Interviewer: The target is a putative microplusin from Rhipicephalinae ticks. What is the site like?

Designer: It combines helical surface with neighbouring loops, including the chain's tail. Every structure and binding effect here is computed rather than measured.

Interviewer: The target sequence is: MKVYILASWLLLLFVCQSSASDLDICRDTDAGIDVFFRCVRQVGKLKLKEALDTIKKENGCDSDPCLVHSLCANGDLVTELRKHMPEMEVNELIGLKQRCGINN

The starting nanobody is: QVQLVESGGGLVQAGGSLRLSCAASGSISSFDFMGWYRQAPGKQRELVAAIFKDGLLLYGDFVKGRFTISRGNAKNTVYLQMNSLSVEDTAVYYCAAADPGSFFRFINYWGQGTQVTVSS

Predicted starting complex, target first:
Amino acid sequence: MKVYILASWLLLLFVCQSSASDLDICRDTDAGIDVFFRCVRQVGKLKLKEALDTIKKENGCDSDPCLVHSLCANGDLVTELRKHMPEMEVNELIGLKQRCGINN
Amino acid sequence: QVQLVESGGGLVQAGGSLRLSCAASGSISSFDFMGWYRQAPGKQRELVAAIFKDGLLLYGDFVKGRFTISRGNAKNTVYLQMNSLSVEDTAVYYCAAADPGSFFRFINYWGQGTQVTVSS
Repeated sequence: MKVYILASWLLLLFVCQSSASDLDICRDTDAGIDVFFRCVRQVGKLKLKEALDTIKKENGCDSDPCLVHSLCANGDLVTELRKHMPEMEVNELIGLKQRCGINN
Repeated sequence: QVQLVESGGGLVQAGGSLRLSCAASGSISSFDFMGWYRQAPGKQRELVAAIFKDGLLLYGDFVKGRFTISRGNAKNTVYLQMNSLSVEDTAVYYCAAADPGSFFRFINYWGQGTQVTVSS
């Protein structure tokens, strides 16, 4: 019983910290958003590229900055993406933050 | 503090070539990203070419193999070799750079721009 309680609290802490560090591109400039998604489309898997193109068309957008602003108007970008594309593709996009983002 | 200075712009006939240069001055020694953007009157600024710290290259769709971005050996310098130029390439070309250490591409530095004019 003691071990399960401690593990449960550690899981809660990790979930909170993880959600605070998600892909937060909503505050970037259009130039920065464009570069990030061009990188994603170049190095990402075909299904991710197709999913991004599909949701962009569904939102009436002809650019990735347009898509980002449209989704960000409703809240967190990752949360909105999960409504429109499979979790595997969303997780791939988040993982590309390291390669296609400016951070180490 | 950090300044990006473009050079190499000018007037060129269609089908011709130009080589743009951008050098960073000031106290910074490297960038995670350097690149070129362009803006024609009444249009939005668009990516031409970029080079990442790891050597990944990006090009705008309109480039179609005509342009090549490269790094210089000394200082934080990038070049844009522009071949097979057409009238649609007429614009102000801006050098851009991003600091290391952010979660996203925050383009933090912009040059003042260099005019490229392609005559028919």

Numbering sequentially along each chain, what touches what?

Designer: In the binder's CDR2 loop, L56 rests against target C39 and V43, and L58 against target R38, C39 and Q42. In CDR1, D32 meets target I102 and F33 meets target V35. In CDR3, R105 lies against target G32, V35, G101 and I102, and hydrogen-bonds to the target's C100 backbone.

Interviewer: I'm curious whether the binder mutations F103→D/F104→G leave the target held more firmly.

Designer: No, about as firmly in the prediction, so the start remains the running best. Binder position 103 loses its backbone hydrogen bond to target N103, and removing the ring at 104 gives up target D24 and I25. Binder F106 replaces A98 against target I102, which may compensate.

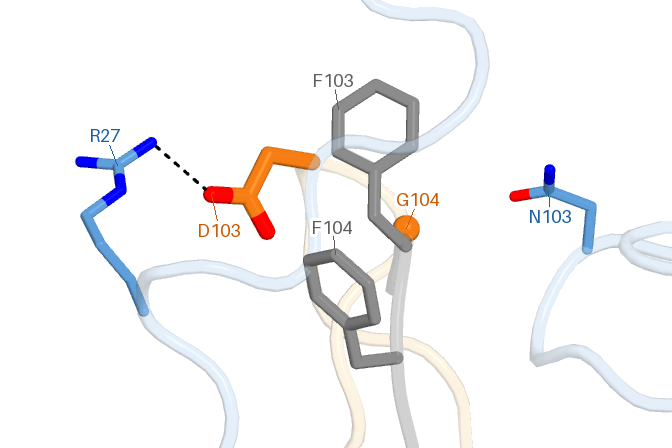
F103→D/F104→G near target R27 and N103, with the old binder overlaid on the new pose, old side chains gray, new ones orange and target residues blue. In every panel, a dashed line is a polar contact in that particular model; the text counts only contacts that most of the models share.

Interviewer: Does L56→Y/L57→D make the binder less effective?

Designer: Yes, predicted binding is far weaker. Binder L56 touched target C39 and V43, and the L57 backbone bonded to target Q42. The variant cannot be placed reliably, so crowding by tyrosine or a cost from the new charge is only a guess.

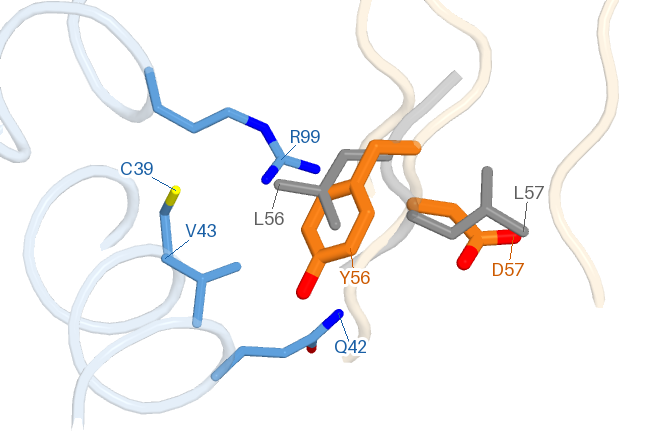
L56→Y/L57→D overlaid on the earlier pose, with target C39, Q42 and V43.

Interviewer: Real talk, is L56→G/R105→N bad news for binding?

Designer: Yes, predicted binding suffers. Glycine removes the side chain covering target C39 and V43, and asparagine may be too short for arginine's span from target V35 to I102. With no dependable pose, I can't apportion blame.

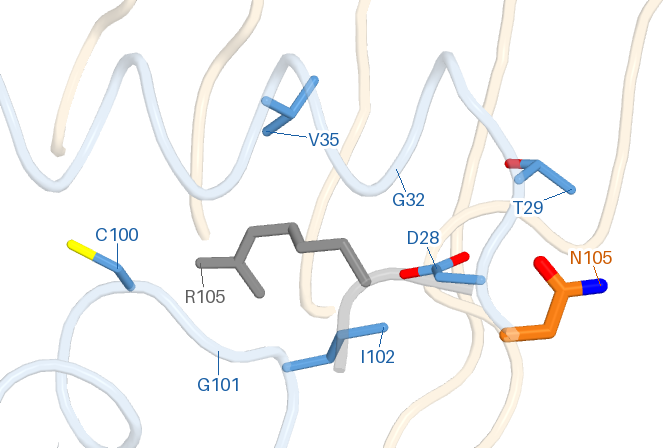
R105→N overlaid on the earlier pose, with target G32, V35, C100 and I102.

Interviewer: Would L58→Y/R105→S hold the target more firmly than the running best?

Designer: No, far less firmly, as modelled, and its placement is uncertain. Tyrosine may fit poorly where leucine met target R38, C39 and Q42, while serine offers little of arginine's packing surface.

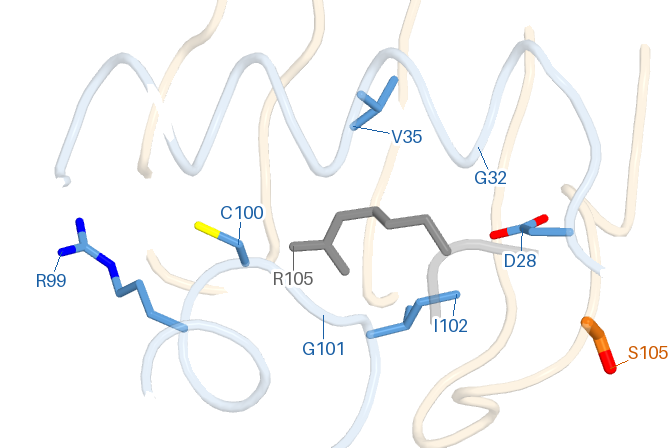
R105→S overlaid on the earlier pose, with target G32, V35 and I102.

Interviewer: Is the binder less effective with L58→E/Y59→L/P100→S/R105→E?

Designer: Yes, far less by computation, with no trustworthy pose. Binder Y59 only grazed target R38, and binder P100 had no lasting contact. Suspicion therefore falls on the glutamates, which put negative charge at two packed positions.

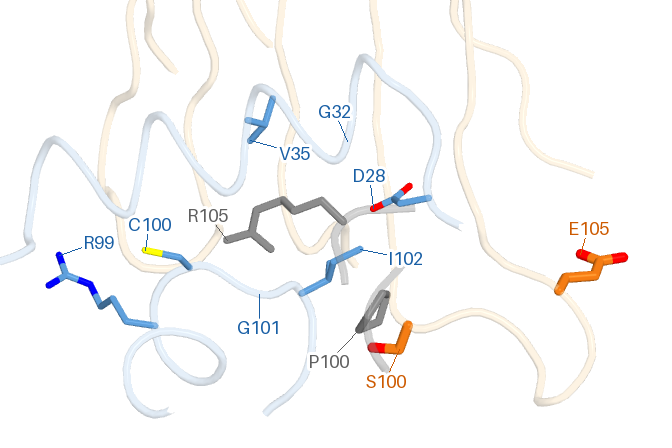
R105→E/P100→S overlaid on the earlier pose, with target D28, V35 and I102.

Interviewer: Is S102→R/F104→Y/F106→N/I107→Q bad news?

Designer: No, the prediction is neutral, and the mutations aren't kept. Binder position 102 loses its backbone hydrogen bonds with target N103, and Y104 shifts to target D28. Binder positions 106 and 107 lose their faint contacts. This stretch of CDR3 seems tolerant.

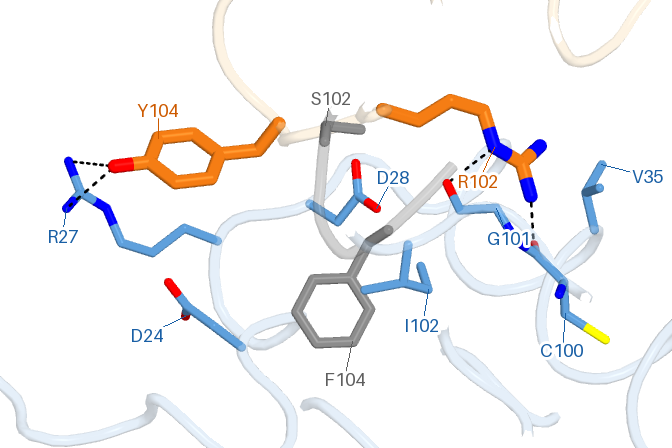
F104→Y/S102→R near target D24, D28 and I102, with the old binder overlaid on the new pose.

Interviewer: I wonder whether F33→A/F103→S gives a firmer hold.

Designer: No, the expected hold is about equal. Alanine gives up the ring's contact with target V35 and just brushes target I102. Binder S103 loses the backbone bond to target N103, skimming target S21, K97 and Q98 instead. Neither ring appears essential here, and the start stays.

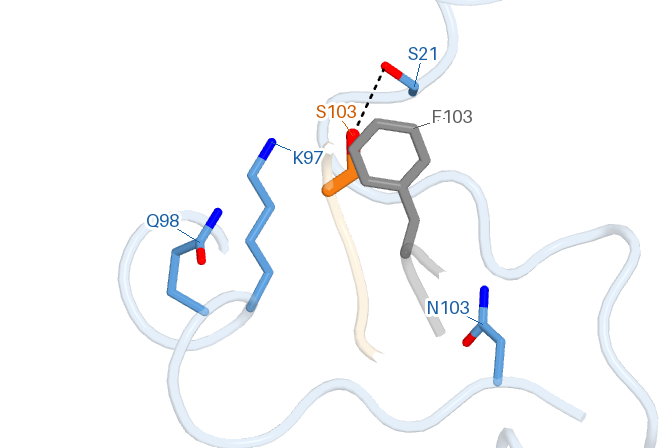
F103→S with target S21, K97, Q98 and N103.

Interviewer: Does L58→F/Y59→L/D99→G/F103→H render the binder less effective?

Designer: Yes, it is predicted to be far less effective, and no reliable arrangement emerges. Binder Y59 and D99 made only glancing contacts, and position 103 has tolerated other residues. The ring at 58 is a plausible culprit, perhaps too bulky for leucine's place against target R38, C39 and Q42, but this step doesn't isolate it.

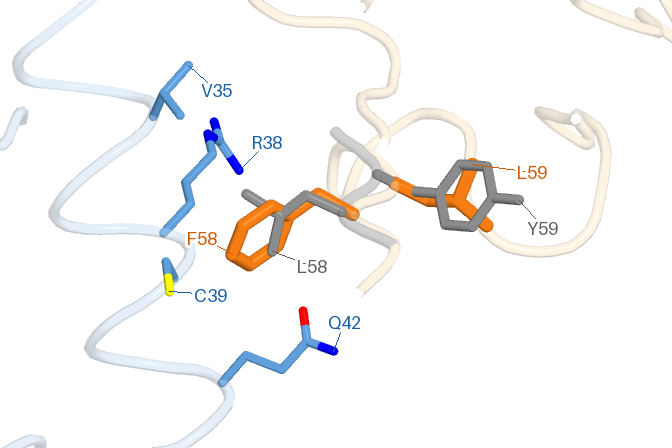
L58→F/Y59→L with target V35, R38, C39 and Q42.

Interviewer: Is D99→E/F106→Y bad news for binding?

Designer: No, it is modelled as roughly neutral, and isn't carried forward. Binder E99 keeps the charge and the glancing contact with target I102, while Y106 only grazes target D28 and T29. These are conservative changes at lightly engaged positions.

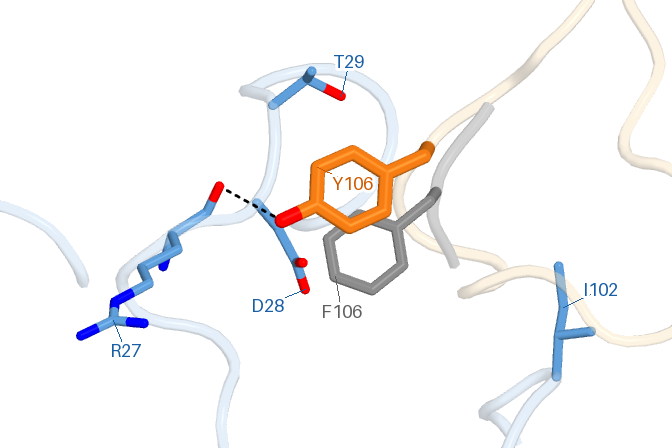
F106→Y with target R27, D28, T29 and I102.

Interviewer: I'm curious whether F104→M/F106→R grips more firmly than the running best.

Designer: No, the computed grip is about the same, so the start stays. Methionine keeps target D24 and trades target I25 for R27. Binder R106 hydrogen-bonds to the target's R27 backbone, but binder D32 and A98 stop packing against target I102. Gains and losses may cancel.

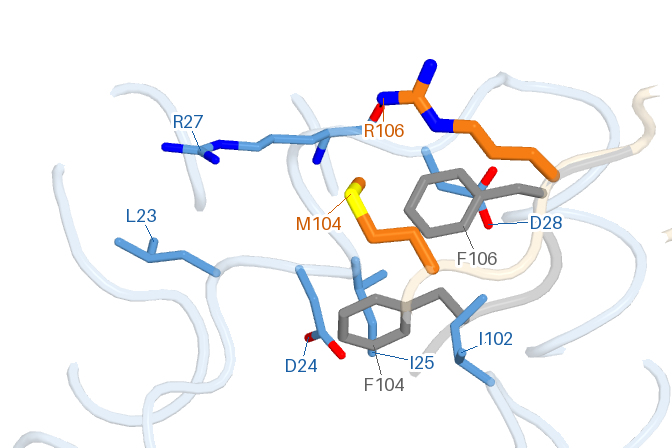
F104→M/F106→R with target D24, I25, R27 and I102.

Interviewer: Does L56→Q/F104→K make the binder less effective?

Designer: Yes, expected binding is weaker, and the pose is unresolved. Both replace hydrophobic side chains, one against target C39 and V43, the other against target D24 and I25. Since binder position 104 has accepted glycine, tyrosine and methionine, I suspect the polar glutamine at 56, though lysine could contribute.

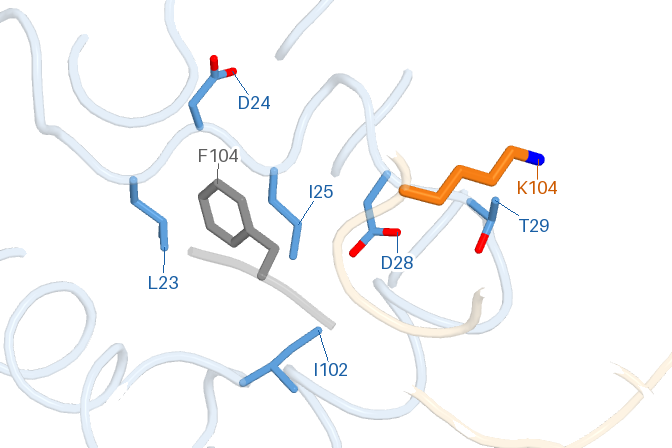
F104→K overlaid on the earlier pose, with target D24, I25 and D28.

Interviewer: Frankly, is D32→V/L58→E/R105→H/F106→N bad news?

Designer: Yes, predicted binding suffers greatly. Binder D32 and R105 both met target I102, and glutamate again replaces the leucine covering target C39. Charge on that patch could be costly, but with four mutations and an uncertain pose, the cause stays open.

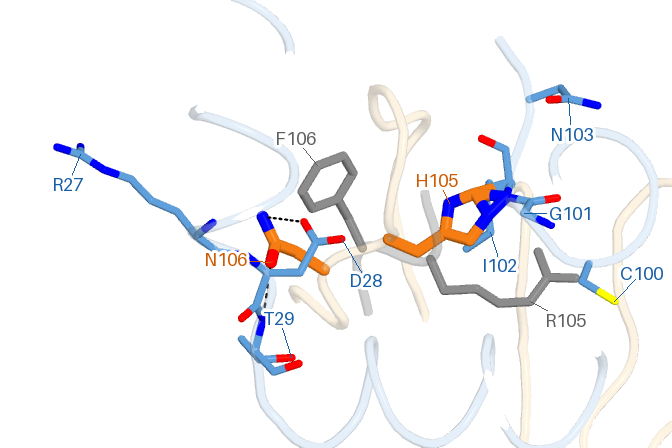
R105→H/F106→N with target R27, D28, G101 and I102.

Interviewer: Would F33→Y/S102→G leave the target more firmly bound?

Designer: No, about as firmly in the model, and neither is kept. Binder Y33 leaves target V35, G102 loses serine's bonds to target N103, and binder D32 and A98 lose their packing against target I102. The contacts don't explain why this costs so little.

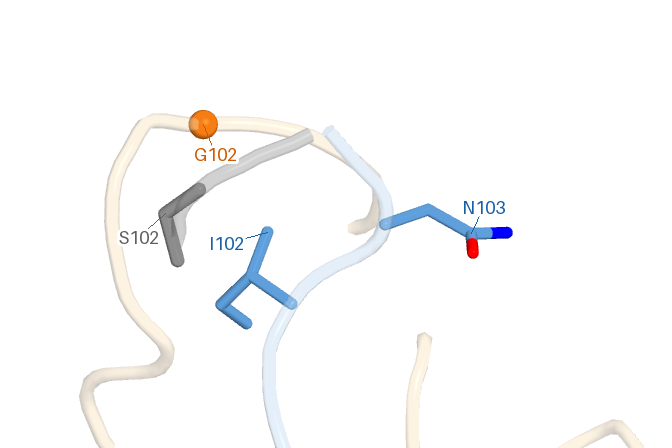
S102→G with target I102 and N103.

Interviewer: Is the binder less effective with D32→N/F52→L/A98→I/F103→L?

Designer: No, it is predicted to be about equally effective, so the running best is unchanged. Binder N32 adds a hydrogen bond to the backbone of target I102, which I98 also touches, and L52 moves from target V35 and C100 to C39. Perhaps offsetting the new bond, binder L103 loses target N103, L58 loses target R38, and F104 loses target I25.

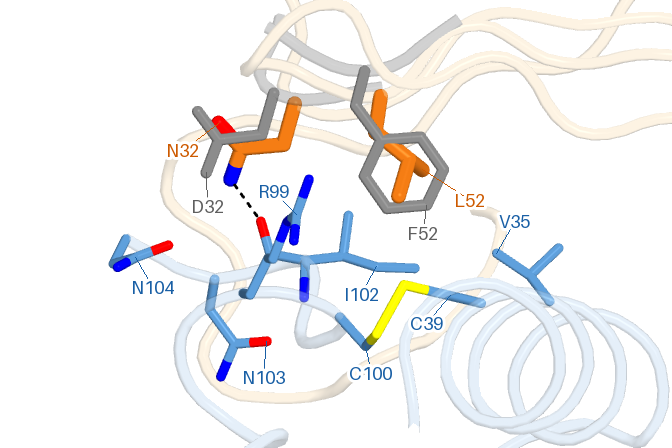
F52→L/D32→N with target V35, C39, C100 and I102.

Interviewer: Is D32→Y/K53→R/R105→H/F106→L bad news for binding?

Designer: No, good news: predicted binding rises, and this becomes the running best. Binder H105 gives up arginine's packing, but L106 takes over much of it, lying against target D28, G32, F36, G101 and I102, with a backbone bond to D28. The phenylalanine there had only skimmed the target. Binder I107 gains target G32, Y32 meets target G101 and N103 instead of I102, and position 53 still lacks a lasting contact.

CDR3 seems to have rearranged, though no single mutation earns the credit. H105 also appeared in a far weaker prediction, so its companions evidently matter.

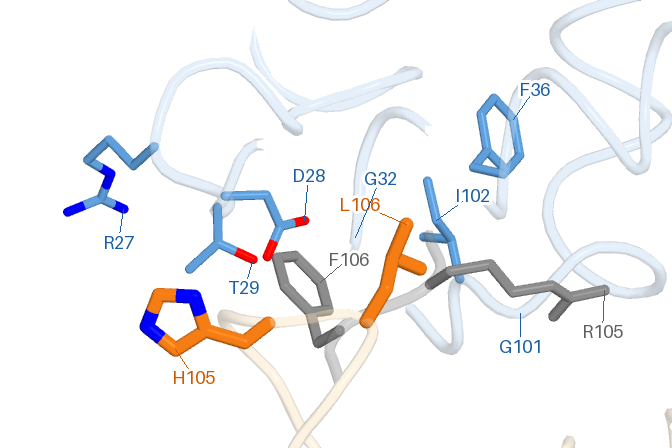
R105→H/F106→L near target D28, G32, F36 and I102, with the old binder overlaid on the new pose.

Interviewer: I wonder whether F52→V/H105→Q holds the target more firmly than this running best.

Designer: Yes, far more firmly by computation, and both are kept. Histidine merely brushed target R27, D28 and T29, whereas binder Q105 nestles against target D28, G32, K97, G101 and I102. Its backbone hydrogen-bonds to target D28 and T29, and its side chain to target D28 and the I102 backbone. A flexible, neutral amide that both donates and accepts hydrogen bonds may suit the space between these loops.

The smaller V52 keeps target C100 but drops target V35 and C39. Binder Y32 gains a hydrogen bond to target N104, while binder D54 loses its salt bridge with target R99. Glutamine looks like the main contributor, though it isn't tested alone.

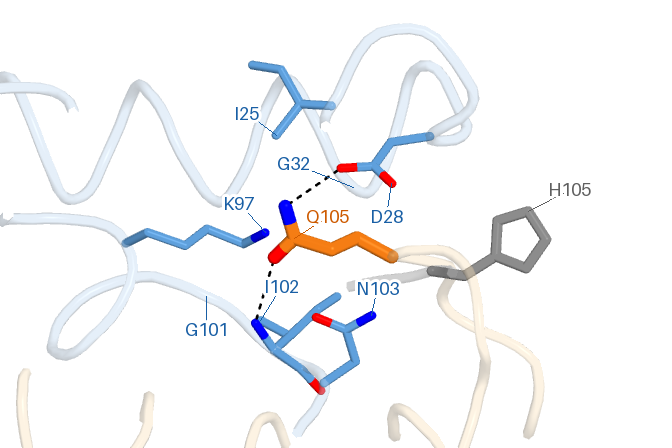
H105→Q with target D28, G32, K97, G101 and I102.

Interviewer: Which design is best overall?

Designer: The one carrying D32→Y/F52→V/K53→R/R105→Q/F106→L, predicted to bind far better than the start. In its confidently modelled interface, binder R53 hydrogen-bonds to the target backbone at Q98, G101 and N103, and binder L106 now rests on target T29.

Its sequence is: QVQLVESGGGLVQAGGSLRLSCAASGSISSFYFMGWYRQAPGKQRELVAAIVRDGLLLYGDFVKGRFTISRGNAKNTVYLQMNSLSVEDTAVYYCAAADPGSFFQLINYWGQGTQVTVSS

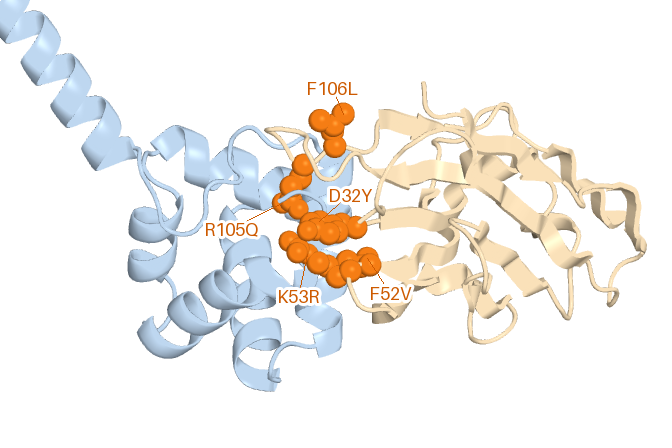
The whole final complex, target pale blue and binder pale orange, with side chains that differ from the start as orange spheres.

Interviewer: What does this target want from a binder?

Designer: The predictions favor leucines at binder positions 56 and 58, covering the target helix around C39. Every variant replacing either fares worse, whether with a ring, a polar or charged group, or glycine, though always alongside other mutations. Those replacements are the ones to avoid.

They also favor a CDR3 side chain seated against target G32, G101 and I102. In the best design this is Q105, hydrogen-bonding to both target loops, with leucine beside it and a small hydrophobic valine at 52. Binder Y32 and R53 supply large, hydrogen-bonding side chains for the target's tail. Binder positions 33 and 102 to 104 appear more forgiving, but the changes tried there bring no predicted gain.